# Antibody Fv variants against a phenylalanine--tRNA ligase B5 domain

The target was the B5 domain of the phenylalanine--tRNA ligase beta subunit from Mesomycoplasma hyopneumoniae.

Target sequence: SKKTFLDLNYNELKEILGLELSQEDISKTNLILEKIGYNFDNTSFSPPFYRVDIEFFADYAADFLRFYGLEKLKD

Starting heavy (HC) and light (LC) chains, each numbered sequentially: VH: EVQLVQSGAEVKKPGASVKVSCKASGYHFTRLPIHWVRQAPGQGLEWIGGIRPSDGETKYRRKFQGRVTMTADTSTSTVYMELSSLRSEDTAVYYCTRGFASSFYSPFFYWGQGTLVTVSS VL: DVQVTQSPSSLSASVGDRVTITCRSSQSLLDSNGKNYLSWYLHKPGKAPQLLIYGASNKLSGVPDRFSGSGSGTDFTLTISSLQPEDFATYYCLQFYDDVHTFGQGTKVEIK

In silico complex, binder last:
């Protein structure tokens, strides 16, 4: 009950965002998300403990897009 | 990738019990609850309950409390639903389905193929 | 227990019609973070149910753009903007706000 796991599906992520994400794009952005407290494995993730608003997969997708966009601006 | 495969159809007499299995693959079995939903002929979908394999916690709809038991076998990644004291109105297709989150408060994306249970004299 | 009531129970419509199905909950499904704990499913005979929309308005990948969900709190709507022949099915809302999940009674959509 204290540690939350949510289902992780990268095909779902690509479709929600409407983006052709490479595995490298996903890995880079998820590494950034790990620095703010996400934990990932192959099939699930845990959001940061202080982010009580990450309740659905769509919430993770929104965070992903935010940091993916910022990373692309640096490029 | 994620698959839920259920045991085959059952025919039972009133008063008997039935135990339906749901074998899961493609994800971390213990982290996410498995729920059971049925549909009797001519009726809508009805949630029965769910089980979280990591700690064995169960939630049951009140009308099934006392007649349903859900268990999980982590060594085979299989959930079982046993319904006892069967009646003709328990004739239905029974589905297992998995949530998106470790909490029980989750929509159902992945579904088993369904298991027909027929209860007749 | 939280009750959810769908309307209508059934409808007939032509290909291309706009179809609206409503789901009303006996209590609010909105949490303190602004998330609605309601989902919509499509169910065809002989097949497992299929999730269309979760969190009232989040369309699942692969679900056609003609499907949309709206509403908050106690009143929710599934809209099919231009009905297609493959949309013949029974549609269900599901509340998942409390320990006990409740499906609506279903809305059968018949294509004419």
């Amino acid at each position: 009950s204290k540690k939350t796991f949510l289902d992780l599906n990268y095909n779902e992520l690509k479709e929600i965002l409407g983006l052709e994400l490479s595995q490298e794009d996903i890995s880079k952005t998820n590494l950034i998300l790990e620095k703010i407290g996400y934990n990932f494995d192959n099939t699930s993730f845990s959001p940061p403990f202080y982010r009580v608003d990450i309740e659905f997969f769509a919430d993770y997708a929104a965070d992903f897009l935010r940091f993916y966009g910022l990373e692309k601006l640096k490029d | 990738e994620v698959q839920l495969v259920q045991s085959g159809a059952e025919v039972k007499k009133p008063g008997a019990s039935v135990k339906v299995s749901c074998k899961a693959s493609g994800y971390h079995f213990t982290r996410l609850p498995i729920h059971w939903v049925r549909q009797a002929p001519g009726q809508g979908l009805e949630w029965i309950g769910g089980i979280r394999p990591s700690d064995g916690e169960t939630k049951y709809r009140r009308k099934f409390q006392g007649r349903v038991t859900m268990t999980a076998d982590t060594s085979t990644s299989t959930v079982y639903m046993e319904l006892s004291s069967l009646r003709s109105e328990d004739t239905a297709v029974y589905y297992c389905t998995r949530g998106f989150a470790s909490s029980f408060y989750s929509p159902f994306f992945y579904w088993g193929q369904g298991t027909l249970v027929t209860v007749s004299s | 227990d939280v009750q959810v009531t769908q309307s209508p129970s059934s409808l007939s419509a032509s290909v291309g019609d706009r179809v609206t199905i409503t789901c009303r909950s006996s209590q609010s499904l909105l949490d303190s973070n602004g998330k609605n704990y309601l989902s919509w499913y499509l169910h065809k005979p002989g097949k497992a149910p299929q999730l269309l929309i979760y969190g009232a308005s989040n369309k699942l990948s692969g679900v056609p753009d003609r499907f949309s969900g709206s509403g908050s709190g106690t009143d929710f709507t599934l809209t099919i903007s231009s009905l297609q022949p493959e949309d013949f099915a029974t549609y269900y809302c599901l509340q998942f706000y409390d320990d006990v999940h409740t499906f609506g009674q279903g809305t059968k959509v018949e294509i004419k």

All structures and outcomes here were predicted by a structural model, and none was verified by measurement.

1. HC Ala101Gly removed a methyl group in CDR-H3, where alanine had grazed target Phe5 and Leu6. The swap was predicted to be strongly unfavorable for binding. The antibody could no longer be placed reliably, perhaps because glycine loosened the loop between two residues that bonded to the target backbone. The start remained the working design.

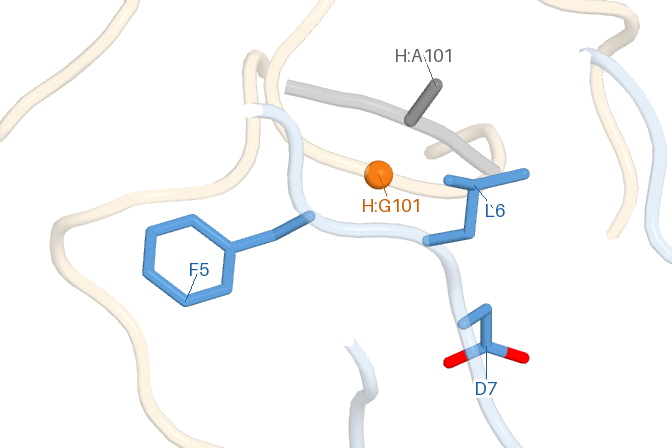
HC Ala101Gly laid onto the earlier pose, with the old side chain gray, the new residue orange and target Phe5, Leu6 and Asp7 blue. These views use one predicted model apiece and draw its polar contacts as dashes; the text counts only contacts that most of the models share.

2. HC Phe100Thr replaced a CDR-H3 residue that lay against target Asp7 and shared a backbone hydrogen bond with it. Compared with the working design, this variant ranked higher for predicted binding and was carried forward. Threonine kept only the backbone bond. A small polar side chain probably suited the charged aspartate better than a bulky hydrophobic ring.

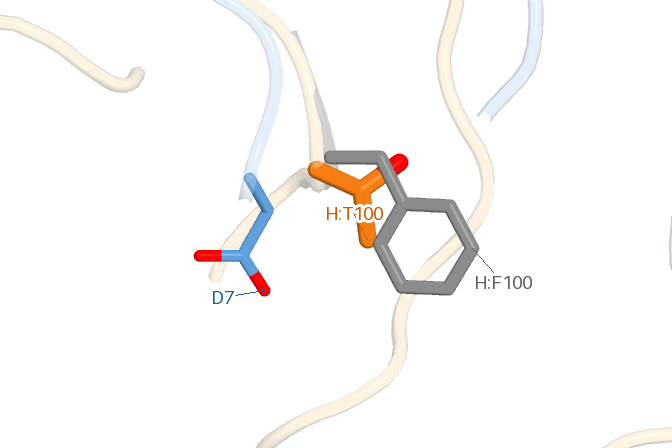
HC Phe100Thr beside target Asp7.

3. HC Asp55Glu came with HC Arg98Tyr. Asp55 in CDR-H2 had no steady partner, while Arg98 in CDR-H3 formed a salt bridge with target Asp7. Predicted affinity declined steeply from the working design, and neither swap was kept. No dependable pose emerged. Losing the charge pair was the likelier cause, though the swaps were not separated.

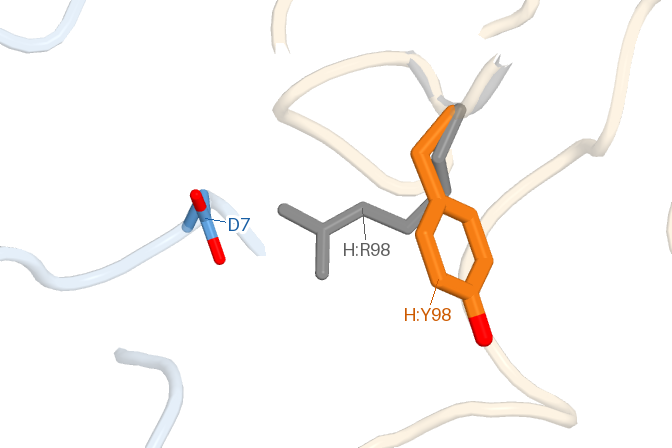
HC Arg98Tyr laid onto the earlier pose, near target Asp7.

4. LC Tyr37Lys was paired with LC Ser61Ala. Tyr37 in CDR-L1 hydrogen-bonded to target Glu55 and touched Phe56; Ser61 in CDR-L2 bonded to target Glu12 and touched Glu15. The pair was predicted to favor binding and entered the working design. Lys37 formed a salt bridge with Glu55 and still met Phe56, while Ala61 lost only the side-chain bond. LC Gly62 gained a backbone bond to target Glu15, and LC Asn33 settled against target Val52. The new charge pair plausibly helped, but neither swap was tested alone.

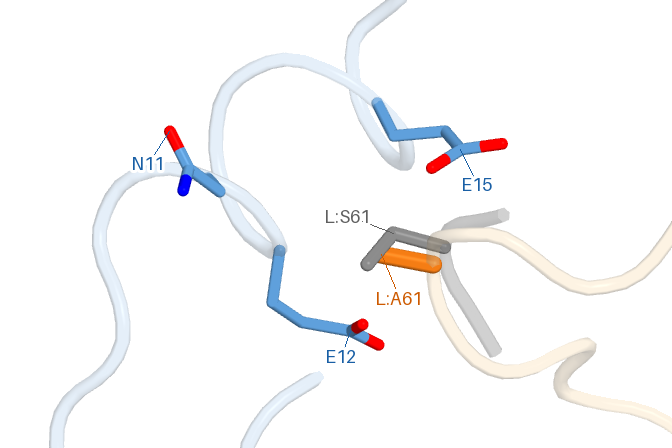
LC Ser61Ala with target Asn11, Glu12 and Glu15.

5. HC Gly26Glu accompanied HC Ser102Ile. Gly26 in CDR-H1 brushed target Thr43; Ser102 in CDR-H3 rested on target Phe5 and bonded to its backbone through both main chain and hydroxyl. Against the working design, the variant ranked far lower for predicted binding and was dropped. Its placement was uncertain. Isoleucine lacks the hydroxyl, and its branching may have crowded the backbone pairing.

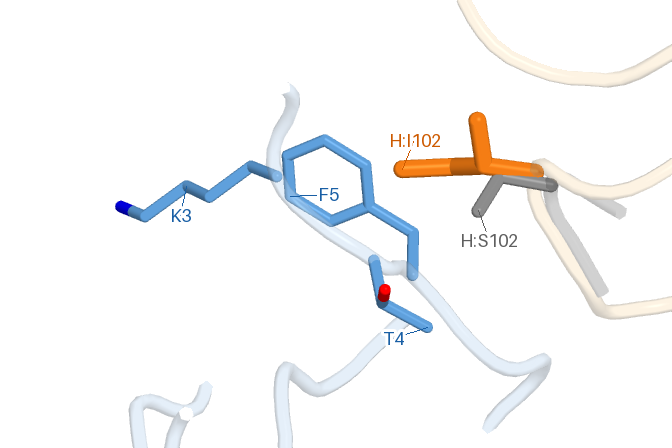
HC Ser102Ile laid onto the earlier pose, with target Lys3, Thr4 and Phe5.

6. LC Asn33Tyr changed a CDR-L1 residue that touched target Val52 and Asp53 and hydrogen-bonded to Glu55 and the Val52 backbone. Computed affinity stayed about level with the working design, which was retained. Tyrosine kept the packing without either bond, so its larger surface may have offset their loss.

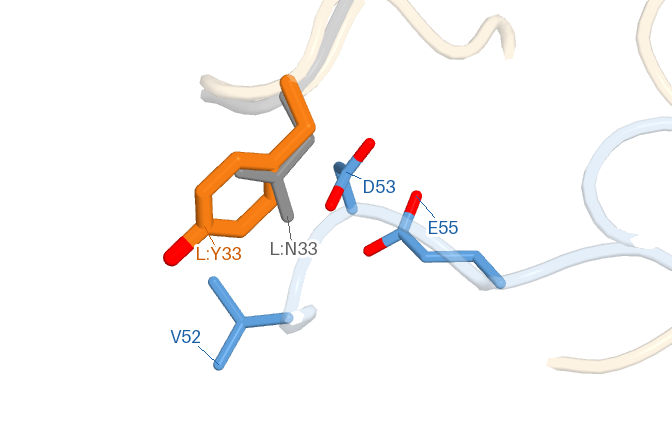
LC Asn33Tyr with target Val52, Asp53 and Glu55.

7. HC Thr100Phe restored the ring where threonine had made just a backbone bond to target Asp7. The modelled effect on binding was unfavorable, so threonine stayed. Phenylalanine kept the bond and again leaned on Asp7, suggesting that covering a carboxylate with a nonpolar group cost more than the contact returned.

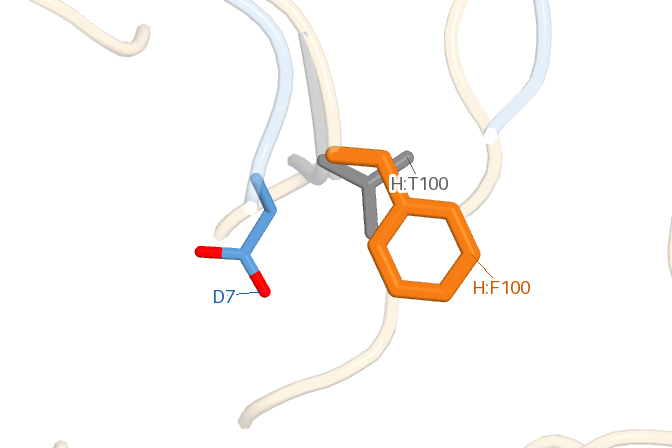
HC Thr100Phe beside target Asp7.

8. HC His28Tyr was combined with HC Ser102Ile. His28 in CDR-H1 hydrogen-bonded to target Asp41, and Ser102 held the backbone of target Phe5. Set against the working design, the variant ranked far lower for expected binding and was discarded. Again no reliable pose was found. The swap shared with design 5 pointed to isoleucine, without isolating it.

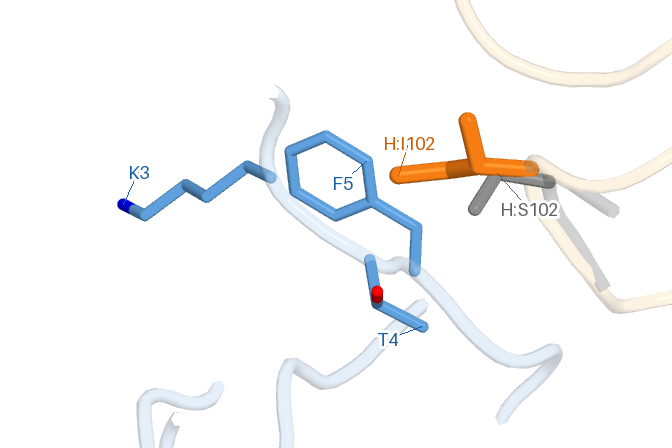
HC Ser102Ile overlaid on the earlier pose, near target Lys3, Thr4 and Phe5.

9. LC Ala61Lys put a positive charge where alanine touched target Glu12 and Glu15 and made a backbone bond to Glu12. Predicted affinity fell below the working design, and alanine stayed. Lysine kept those contacts and reached target Asn11 but formed no salt bridge. Confining a long, charged side chain without pairing it may have been costly.

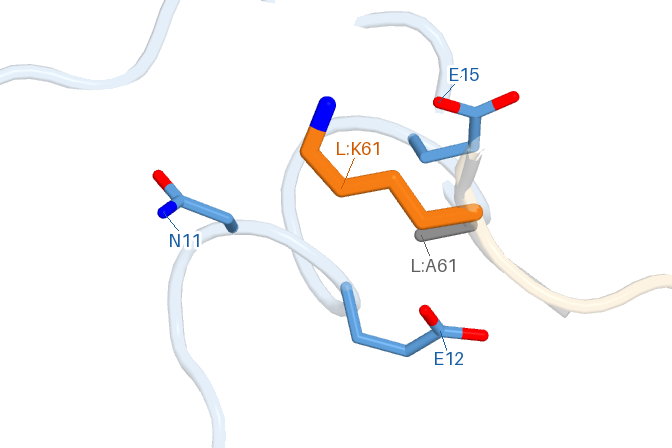
LC Ala61Lys with target Asn11, Glu12 and Glu15.

10. HC Asp55Tyr and HC Pro107Ala changed two residues in faint contact, Asp55 with target Lys2 and Pro107, in CDR-H3, with target Phe56. The pair was computed to be unfavorable for binding and was left out. Neither replacement touched the target steadily. Losing an acid near Lys2, or proline's restraint on the loop, could have been responsible.

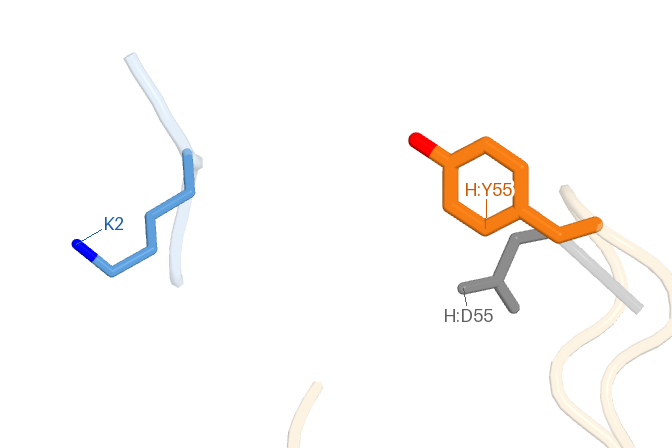
HC Asp55Tyr near target Lys2.

11. LC Tyr54Phe took the hydroxyl from a framework residue that lay against target Phe56 and Ala58 and hydrogen-bonded to Glu12 and the Ala58 backbone. Relative to the working design, this variant ranked far lower for predicted binding, so tyrosine stayed. Phenylalanine retained only the Phe56 contact, and LC Ala61 lost its bond to Glu12. The hydroxyl apparently secured this part of the interface.

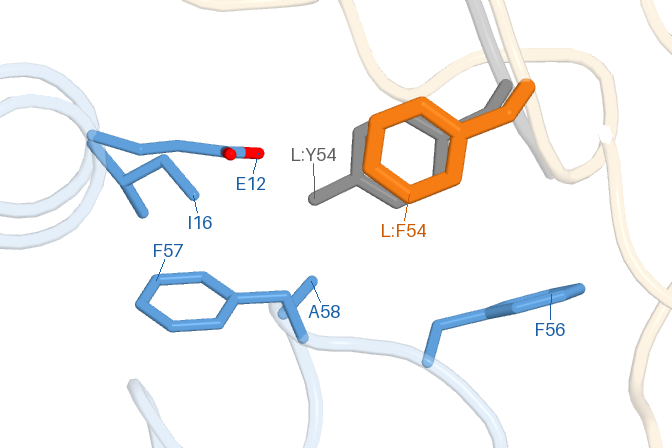
LC Tyr54Phe with target Glu12, Ile16, Phe56, Phe57 and Ala58.

12. HC Tyr27Phe and HC Leu32Asp both altered CDR-H1, where Tyr27 skimmed target Thr43 and Leu32 sat against target Phe5. Modelled affinity dropped sharply from the working design, and both were set aside. The antibody took a different pose, with Phe27 just reaching target Asn9 and Asp32 close to target Asp7. Like-charge repulsion and lost hydrophobic contact were plausible causes.

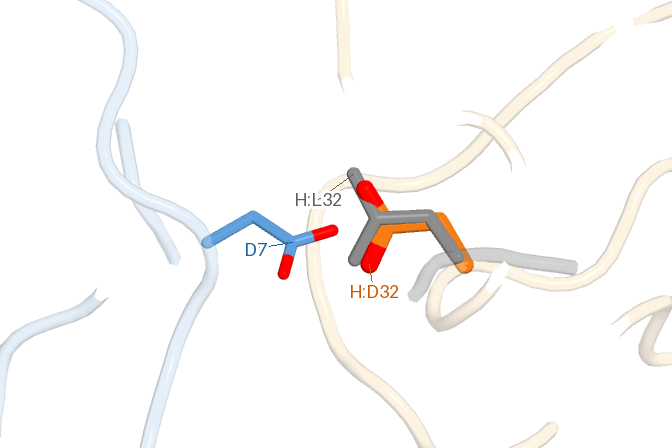
HC Leu32Asp near target Asp7, with the old binder laid onto the new pose.

13. LC Asn58Pro replaced a CDR-L2 residue in light contact with target Phe56 and Ala58. The prediction for binding was unfavorable, and asparagine remained. Proline rested against Ala58, so the contacts did not explain the decline; its rigid backbone may have strained the loop.

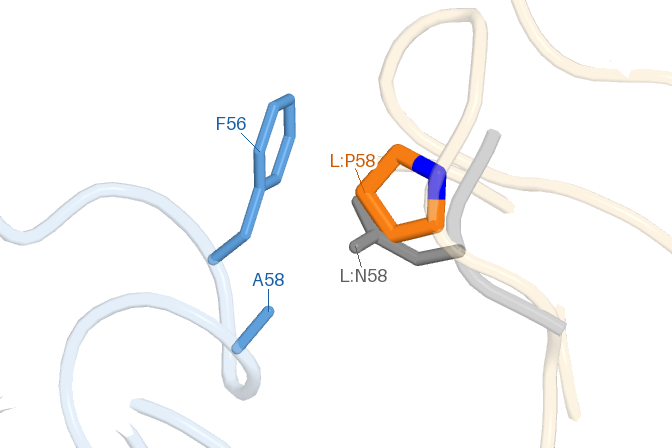
LC Asn58Pro with target Phe56 and Ala58.

14. LC Asn33Tyr was joined by LC Leu60Ala. Asn33 engaged target Val52, Asp53 and Glu55, while Leu60 in CDR-L2 grazed target Glu12. Compared with the working design, the variant ranked higher for predicted binding and replaced it. Tyr33 lay against Val52 and Asp53, and Ala60 brushed target Glu15. HC Pro107 closed onto target Phe56, while LC Ala61 lost its Glu12 bond and Glu15 contact. Since Asn33Tyr alone had been neutral, Leu60Ala probably contributed, by itself or together with tyrosine.

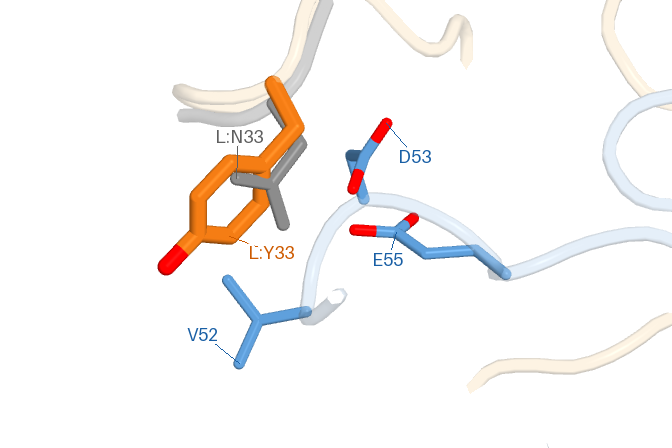
LC Asn33Tyr beside target Val52, Asp53 and Glu55.

15. HC Thr100Phe and LC Tyr33Asn restored two starting residues. Thr100 had bonded to the backbone of target Asp7, and Tyr33 had touched target Val52 and Asp53. Expected affinity declined greatly from the working design, which stood. Phe100 kept the bond and met target Phe56, which HC Pro107 no longer did; Asn33 regained its hydrogen bonds. The ring may have displaced proline, and a steeper fall than in design 7 hinted that Tyr33 also mattered here.

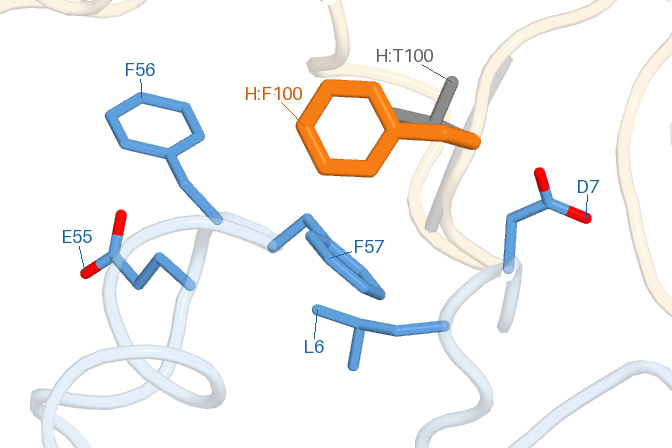
HC Thr100Phe with target Leu6, Asp7, Glu55, Phe56 and Phe57.

16. HC Gly26Tyr came with HC Ser102Asp, at the positions that brushed target Thr43 and bonded to target Phe5, respectively. The pair was predicted to be highly unfavorable for binding and was not kept. Tyr26 found no steady partner. Asp102 kept the backbone pairing, but its side chain bonded to target Thr4 instead of Phe5. HC Tyr27 and His28 gained contacts, while HC Arg31 lost target Asp41 and Ser44. A carboxylate cannot donate a hydrogen bond as serine does, though either swap could have shifted the loops.

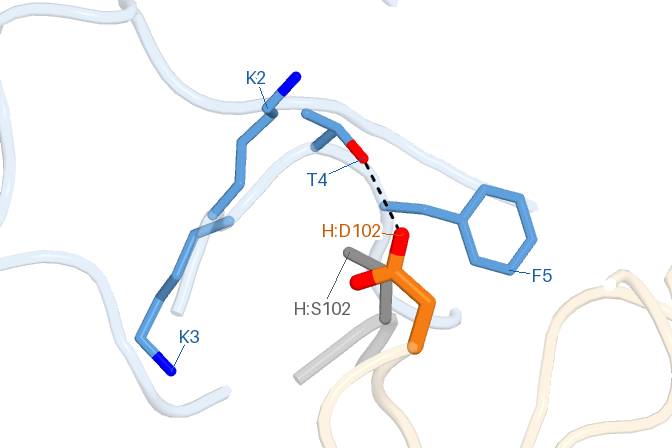
HC Ser102Asp with target Lys2, Lys3, Thr4 and Phe5.

17. LC Tyr33Trp enlarged the ring lying against target Val52 and Asp53. The variant ranked about equally with the working design for predicted binding, and tyrosine stayed. Tryptophan touched the same residues, suggesting that there was room for more bulk but no use for it.

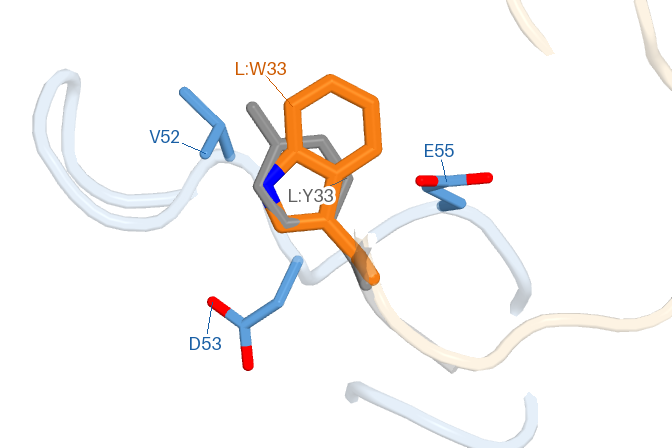
LC Tyr33Trp with target Val52, Asp53 and Glu55.

Design 14 was the best overall, with a confidently modelled interface and predicted binding far better than the start. It carried HC Phe100Thr and LC Asn33Tyr, Tyr37Lys, Leu60Ala and Ser61Ala.

Final sequence: VH: EVQLVQSGAEVKKPGASVKVSCKASGYHFTRLPIHWVRQAPGQGLEWIGGIRPSDGETKYRRKFQGRVTMTADTSTSTVYMELSSLRSEDTAVYYCTRGTASSFYSPFFYWGQGTLVTVSS VL: DVQVTQSPSSLSASVGDRVTITCRSSQSLLDSYGKNKLSWYLHKPGKAPQLLIYGASNKAAGVPDRFSGSGSGTDFTLTISSLQPEDFATYYCLQFYDDVHTFGQGTKVEIK

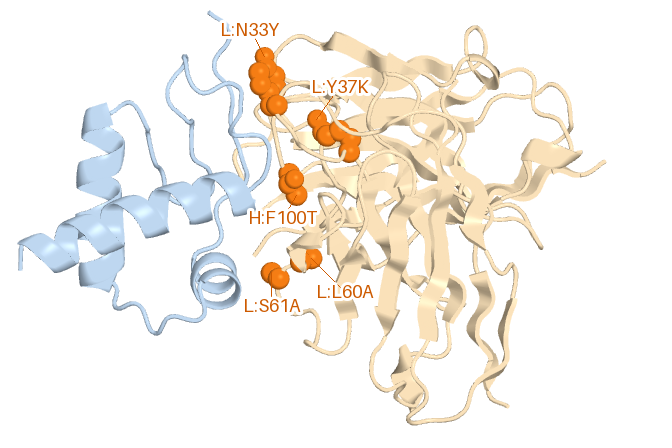
The whole final complex, with the target pale blue, the binder pale orange and side chains that differ from the start as orange spheres.

The predictions favored a CDR-H3 that paired with the backbone of target Phe5 and Asp7 using small residues: threonine at HC 100, alanine rather than glycine at 101, and probably serine at 102. In the best design, positive side chains met the target's acids, HC Arg31 at Asp41, HC Arg98 at Asp7, LC Lys35 at Asp59 and LC Lys37 at Glu55. Target Phe56 was surrounded by HC Pro107 and LC Lys37, Phe96 and Tyr54, whose hydroxyl was among the clearest predicted needs. LC 33 accepted tyrosine or tryptophan, and alanines appeared to suit LC 60 and 61.

The predictions disfavored phenylalanine at HC 100 or LC 54, proline at LC 58 and lysine at LC 61. On the weaker evidence of paired swaps, they also argued against an acid at HC 32, isoleucine or aspartate at HC 102, and giving up HC Arg98 or Pro107.